# Side-chain replacements in a minibinder against a PIN family toxin

The target is a PIN family protein from Coriobacteriia, the toxin component of a toxin-antitoxin system.

Target sequence: MKTRRFLIDINVVLDLILARAPFDVEALKIFSLAEAKEVDLFLSSDAISTIAYLVEKNRNKQTARQTLAILLDYVSLAPLDEEHVMKALALDFSDIEDSLAAAVADSADVEAIITRNTKDFKNSPVPAITPGEFMSGWDCGIRGA

Starting binder sequence: SIEEYLEKIEEEFEEFSLKVYIKLKFMQFIVVMEKDPTEEDVKEFHKLMTALVKDDPEAAEELKKLLN

Backbone model:
Amino acid sequence: MKTRRFLIDINVVLDLILARAPFDVEALKIFSLAEAKEVDLFLSSDAISTIAYLVEKNRNKQTARQTLAILLDYVSLAPLDEEHVMKALALDFSDIEDSLAAAVADSADVEAIITRNTKDFKNSPVPAITPGEFMSGWDCGIRGA
Amino acid sequence: SIEEYLEKIEEEFEEFSLKVYIKLKFMQFIVVMEKDPTEEDVKEFHKLMTALVKDDPEAAEELKKLLN
């Protein structure tokens, strides 16, 4: 009965939302597992502002609100506070947003960060895996469909 | 194109729980239209989604929420 916990990188979420082929199909499968309650997906809370901005820029405020409401049916927000920021600044990352995600993931007690850019997370206290690696490990441990 | 998007849906939906699938595709549709969708494109999308959920009451209820 122990649901496995993962933090999902904003770029994987954007692959789904923006239908960015070929990456969007794996993102769709990952979200389907979350809805089925086979995994718990977490998104760093600061990603909400970025998603809202991008959708509003591409469409409008109403669409951004609908998108966020739907998204929150599939992910839980992992909080970001001052302690997380201080931890992130101490990590040796080239991208501050990635260090924030790593610090948040550490506090959220997740098994891994799901991201296409695992090299960007090489200094993360929580391991990073690609969507493909996640799905392959899932299929080997089983269950699909 | 909208036609390719809808055709992909018709091929793809059987791999997923319909309740889950319609929500995620609705989210994609409202965000992704490279051209702002015309009223006709929106009607075609709604028609397809409604047809997909016709015999699935749980998915139909979910779709009703999304369209409102």

The site was mostly helical. The target's Leu16, Ile17, Leu28, Phe31, Ile70 and Tyr74 offered a hydrophobic surface, accompanied by charged residues including Lys29, Glu35, Arg59 and Asp73. The 68-residue binder met it mainly with helix 2 and the flanking loops.

All structures and binding effects here were predicted from computer models of the interface, and none was measured. Each variant was compared with the parent sequence, meaning the best design up to that point.

## Helix 2 and its surroundings

K23N replaced binder Lys23, which lay against target Asp73 and Tyr74 and formed a salt bridge with the aspartate. Predicted affinity fell, and the parent sequence was kept. The variant could not be placed reliably on the target, probably because asparagine lacks both the reach and the charge to pair with Asp73.

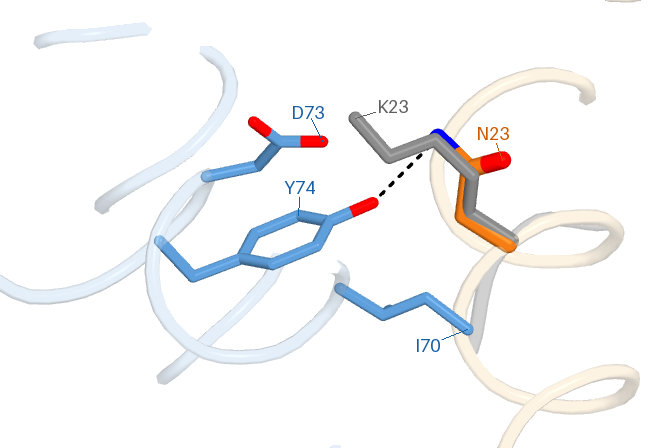
K23N beside target Ile70, Asp73 and Tyr74, with the old side chain in gray, the new one in orange and target residues in blue. The close-ups each come from a single predicted structure, whose polar contacts are dashed; some don't hold up in repeat predictions, and the text doesn't count them.

In I2L/V20L/M33G, only Val20 had a steady contact to begin with, touching target Ser32 and Glu35. Predicted affinity rose, and this variant became the parent sequence. Leu20 additionally reached target Leu28, Phe31 and Tyr74, while the Gly33 backbone hydrogen-bonded to target Arg59. Leu2 stayed clear of the interface, and binder Lys8 lost its salt bridge to target Asp24. Fuller hydrophobic packing by leucine is a plausible explanation, although the replacements were not tested separately.

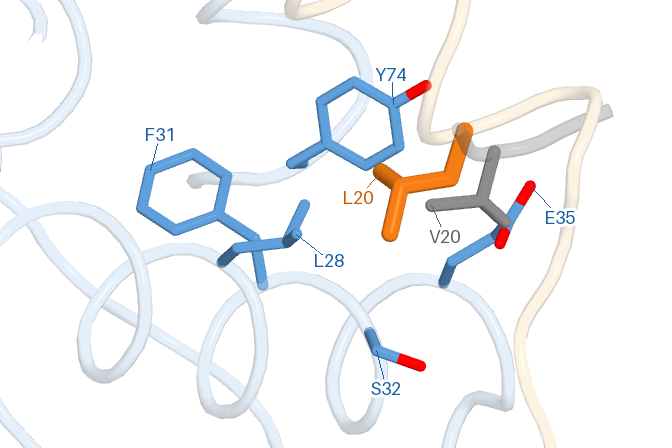
V20L among target Leu28, Phe31, Ser32, Glu35 and Tyr74.

Y5V/G33S/L66A changed that glycine along with binder Tyr5, which touched target Val25, and Leu66, which had no steady target contact. The variant was expected to be a much weaker binder and was dropped. No dependable binding mode emerged. Methionine had been accommodated at position 33, so the mere presence of a side chain is an unconvincing cause; shrinking two large residues may instead have loosened the binder's own packing.

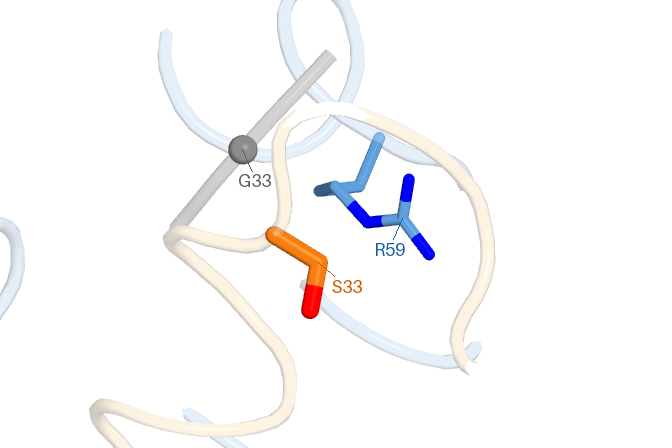
G33S next to target Arg59.

L20Y/Q28Y/I30T altered three contact points on helix 2. Leu20 occupied the patch around target Phe31, Gln28 hydrogen-bonded to the backbone of target Leu16 and touched Ala19, and Ile30 met target Thr63 and Gln66 while its backbone bonded to Arg59. Predicted affinity fell sharply, so the parent sequence stayed. The variant's position was uncertain. Two bulky tyrosines may have crowded the interface, and threonine offers less hydrophobic surface than isoleucine.

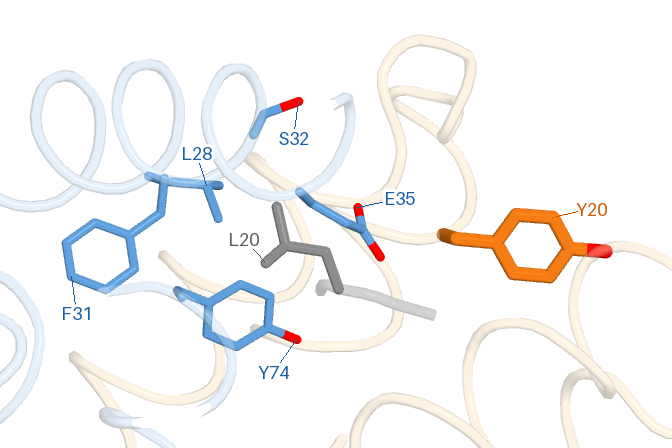
L20Y, laid onto the parent's pose, with target Leu28, Phe31, Ser32, Glu35 and Tyr74.

E12Q/L20K paired another replacement of Leu20 with a change at binder Glu12, which formed a salt bridge with target Lys29. The combination was predicted to be very harmful and was discarded. The model found no convincing complex. Glutamine removes the charge that paired with Lys29, while lysine brings a charge into a largely nonpolar patch, and either could have been responsible.

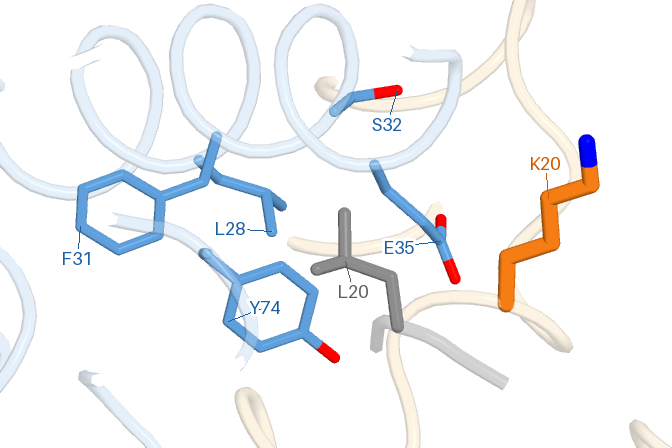
L20K, superposed on the parent's pose, near target Leu28, Phe31, Ser32, Glu35 and Tyr74.

Y21Q/F26Y changed two binder aromatics: Tyr21, resting on target Leu28, and Phe26, resting on target Ile70. This variant was expected to be a weaker binder and was not kept. Tyr26 still met Ile70, but Gln21 only grazed Leu28. Despite a few new contacts elsewhere, binder Met27, Val31 and Val32 lost touch with target Leu71, Val55 and Leu18, respectively. Both replacements added polarity, which may have suited these hydrophobic neighbors poorly.

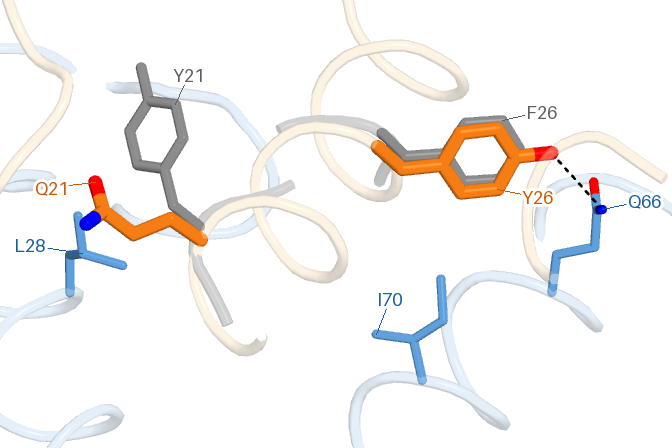
F26Y and Y21Q with target Leu28, Gln66 and Ile70.

## The loops flanking helix 2

S17P/D36P replaced binder Ser17, hydrogen-bonded to target Glu35, and Asp36, salt-bridged to target Arg59. The pair was predicted to be helpful and entered the parent sequence. Pro17 lightly brushed target Ser32 and Glu35, Pro36 lay against Arg59, and the backbone of binder Val31 gained a hydrogen bond to that arginine. Proline restricts backbone motion, so better-organized loops may have outweighed the lost polar interactions.

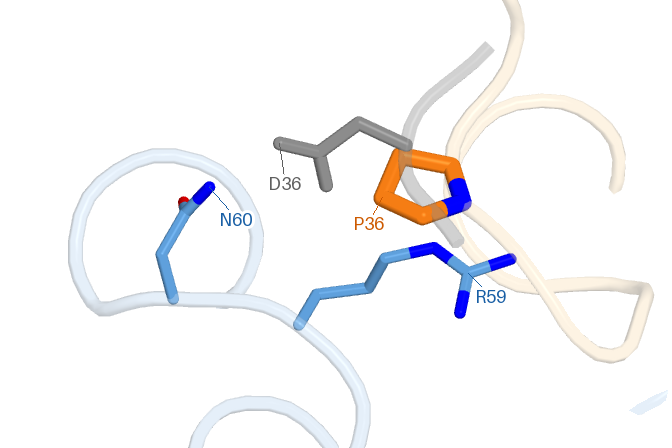
D36P beside target Arg59 and Asn60.

P17Y/K35W/P36D exchanged both prolines and also binder Lys35, whose backbone bonded to target Arg59. Predicted affinity dropped steeply, and the variant was set aside. It had no well-defined placement. Asp36 had been compatible with earlier designs, which suggests that the large aromatics, or the loss of both prolines together, disturbed the loops.

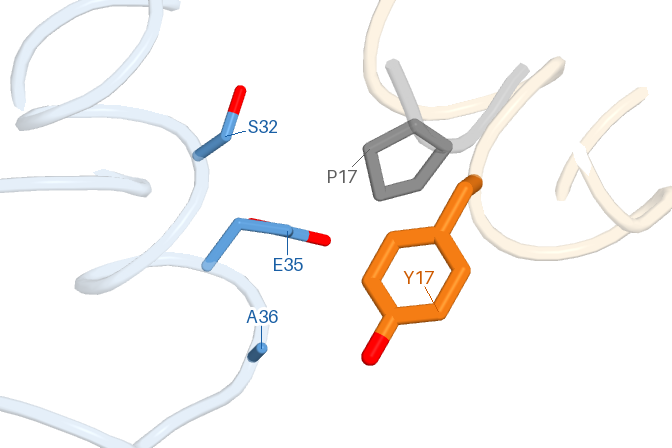
P17Y near target Ser32, Glu35 and Ala36.

E14D shortened a binder loop residue that had no steady contact with the target. It was predicted to be very harmful, leaving the parent sequence unchanged. The model could not settle on a bound arrangement. The contacts do not explain this, though aspartate's different backbone preferences might matter in a loop.

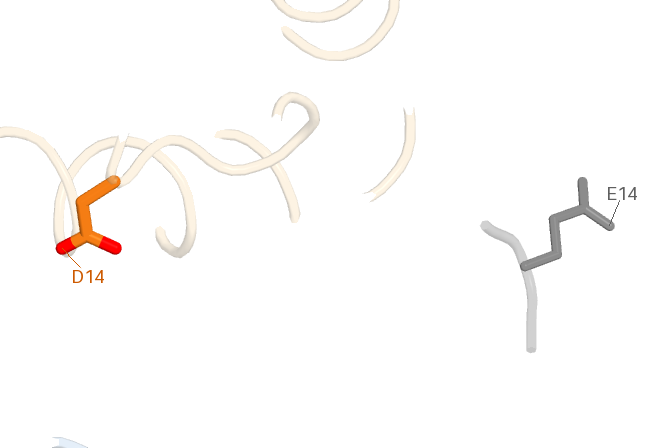
E14D, laid onto the parent's pose, with no target residue close enough to be drawn.

V32F enlarged binder Val32, which touched target Leu18 and bonded to Arg59 through its backbone. The result was expected to be a much weaker binder and was not carried forward. Phe32 preserved both interactions and also reached target Ala19, so the contacts leave the loss unexplained. The ring may have fitted awkwardly, and touching more of the target evidently did not guarantee a better prediction.

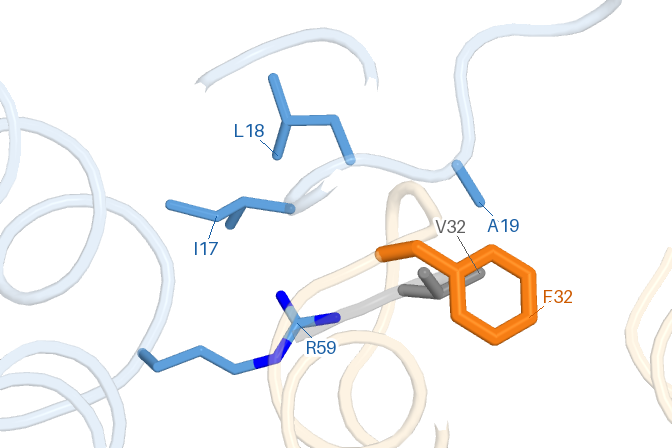
V32F with target Ile17, Leu18, Ala19 and Arg59.

I30Q/K35P changed two binder residues whose backbones bonded to target Arg59; Ile30 also met target Thr63 and Gln66. Predicted affinity fell a long way, and the parent sequence was retained. No trustworthy complex was obtained. Glutamine may have weakened the nonpolar packing, or proline at this position may have bent the loop away from the arginine.

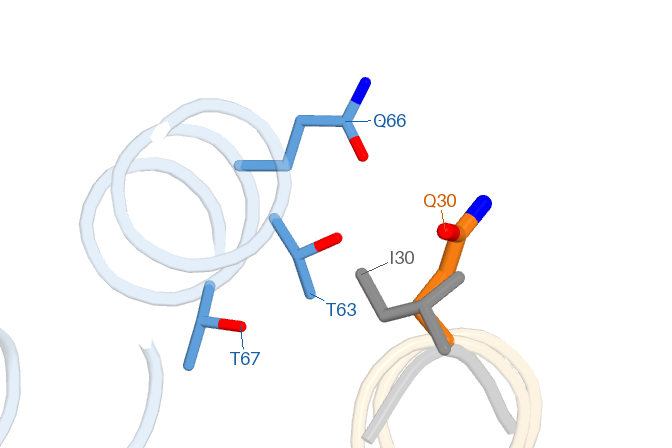
I30Q near target Thr63, Gln66 and Thr67.

## The central face of helix 2

L24Y/F26W enlarged binder Leu24, which contacted target Leu16, Leu28, Phe31 and Tyr74, and Phe26, which contacted target Ile70. This pair was predicted to be strongly harmful and was rejected. Its orientation on the target was unresolved. Leu24 was already closely surrounded, making crowding by tyrosine plausible, although tryptophan may have contributed.

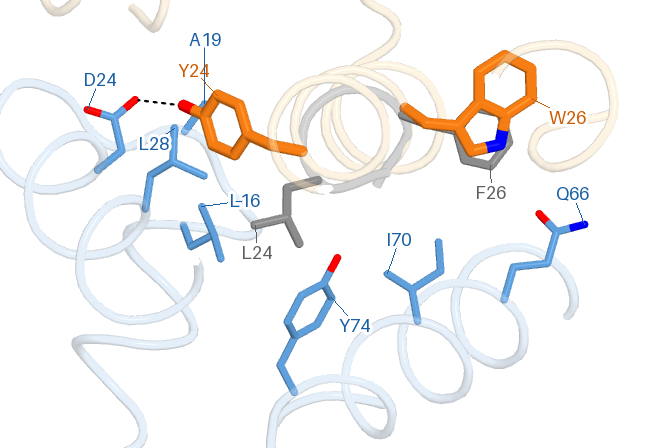
L24Y and F26W with target Leu16, Ala19, Asp24, Leu28, Gln66, Ile70 and Tyr74.

K23E/M27L/P36D affected binder Lys23, paired with target Asp73; Pro36, against target Arg59; and Met27, nestled among target Leu16, Ile17, Thr67 and Ile70. The variant was expected to bind far more weakly and was dropped. It yielded no credible binding mode. Glutamate would be expected to repel Asp73, consistent with the result for asparagine alone, and branched leucine may not follow methionine's path into the pocket.

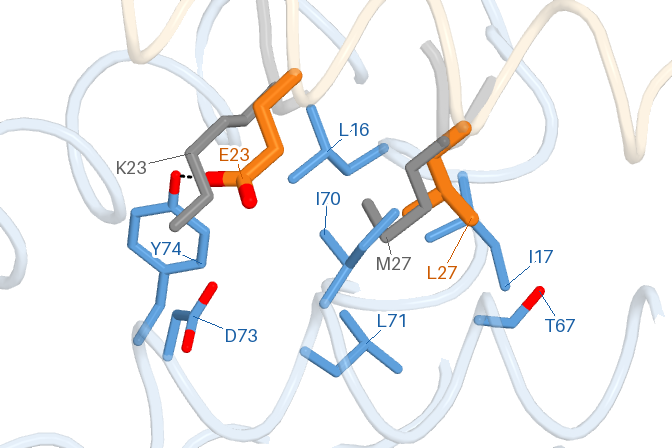
M27L and K23E with target Leu16, Ile17, Thr67, Ile70, Leu71, Asp73 and Tyr74.

Q28S/V31E replaced binder Gln28, bonded to the backbone of target Leu16, and Val31, which touched target Ile17 and Val55 and bonded to Arg59. Predicted affinity fell markedly, so neither replacement was kept. The variant's placement was unreliable. Serine was probably too short to preserve the hydrogen bond, and glutamate would have put a charge against hydrophobic side chains.

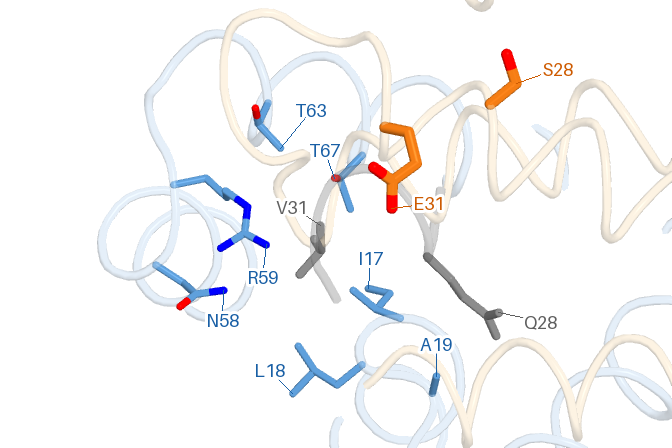
V31E and Q28S, laid onto the parent's pose, with target Ile17, Leu18, Ala19, Asn58, Arg59, Thr63 and Thr67.

E7K/Y21F changed binder Glu7, which had no steady target contact, and Tyr21, by then only skimming target Leu28. The variant was expected to be a stronger binder and became the parent sequence. Neither new residue gained a contact. However, binder Tyr5 and Ile9 settled against target Val25, and Glu12 against target Lys29, while Phe16, Leu20 and Leu24 each lost a target contact. A shift in how helix 1 sat may have helped, but neither replacement can be singled out.

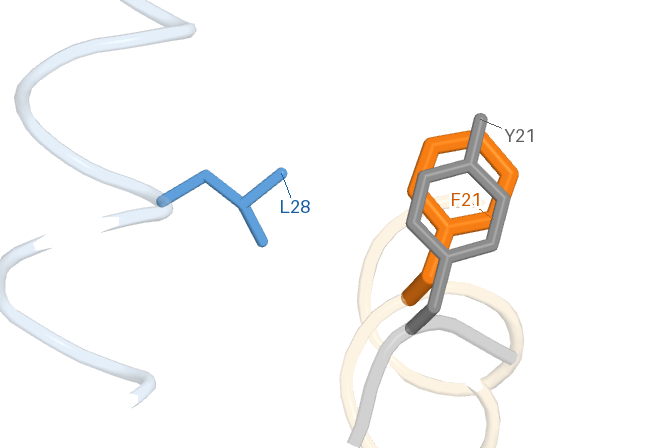
Y21F beside target Leu28.

L24I changed the branching of binder Leu24, whose steady contact was now target Leu16. Predicted affinity rose, and the replacement was adopted. Ile24 touched the same residue, while binder Tyr5 lost its contact with target Val25. The contacts give no clear reason; isoleucine's shape may simply have fitted a space that seemed too tight for tyrosine.

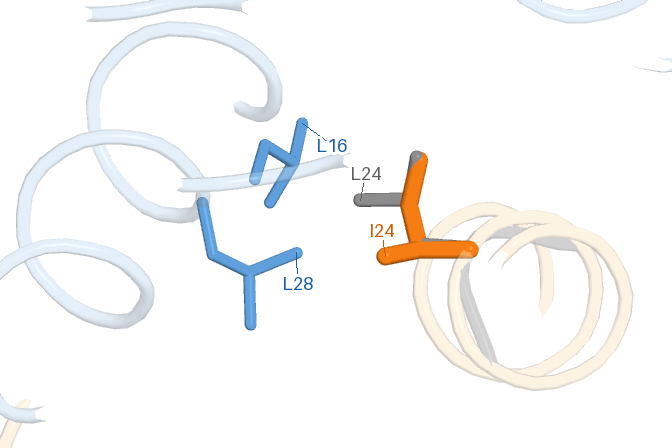
L24I with target Leu16 and Leu28.

M27R/K35R put arginine in place of binder Met27, enclosed by target Leu16, Ile17, Thr67, Ile70 and Leu71, and of Lys35, bonded through its backbone to target Arg59. The pair was predicted to be very harmful, and the parent sequence stood. No reliable complex was found. Burying a charge in methionine's pocket seems a likelier cause than the conservative change at position 35.

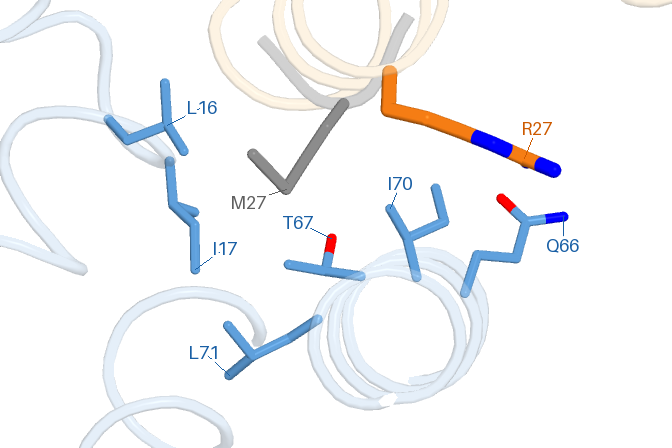
M27R among target Leu16, Ile17, Gln66, Thr67, Ile70 and Leu71.

## The whole interface

The best design carried I2L/E7K/S17P/V20L/Y21F/L24I/M33G/D36P. Its interface was modelled with confidence, and it was expected to be a much stronger binder than the starting design.

Final binder sequence: SLEEYLKKIEEEFEEFPLKLFIKIKFMQFIVVGEKPPTEEDVKEFHKLMTALVKDDPEAAEELKKLLN

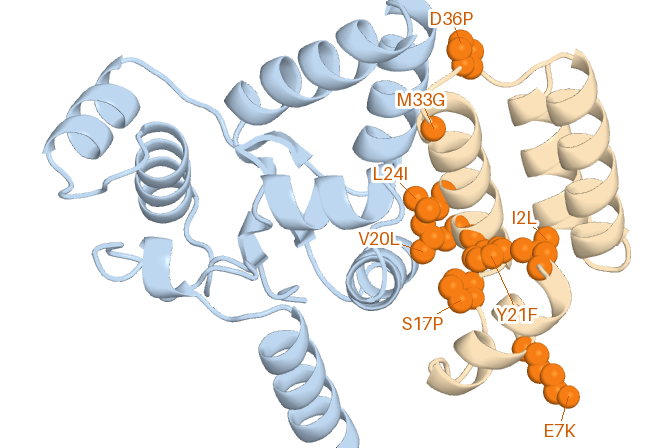
The final complex, with the target in pale blue, the binder in pale orange and side chains that differ from the start as orange spheres.

The predictions favor a helix presenting moderately sized hydrophobic side chains: Leu20 against target Leu28, Phe31 and Tyr74, Ile24 against target Leu16, and flexible Met27 in the pocket between target Ile17 and Ile70. Binder Phe26, Ile30, Val31 and Val32 extend this surface. Polar residues with enough reach complete it, with binder Lys23 meeting target Asp73, Glu12 meeting target Lys29 and Gln28 meeting the target's Leu16 backbone.

The favored loops hold prolines at binder positions 17 and 36, and the backbone from 30 to 35 offers several hydrogen bonds to target Arg59. Glutamate is preferred to aspartate at 14, and in the final model it paired with target Arg143.

The predictions argue against losing the positive charge at binder position 23 or placing phenylalanine at 32. Less firmly, because these replacements came in combinations, they also disfavor charges at 20, 27 and 31 and large aromatics at 20, 24 and 28.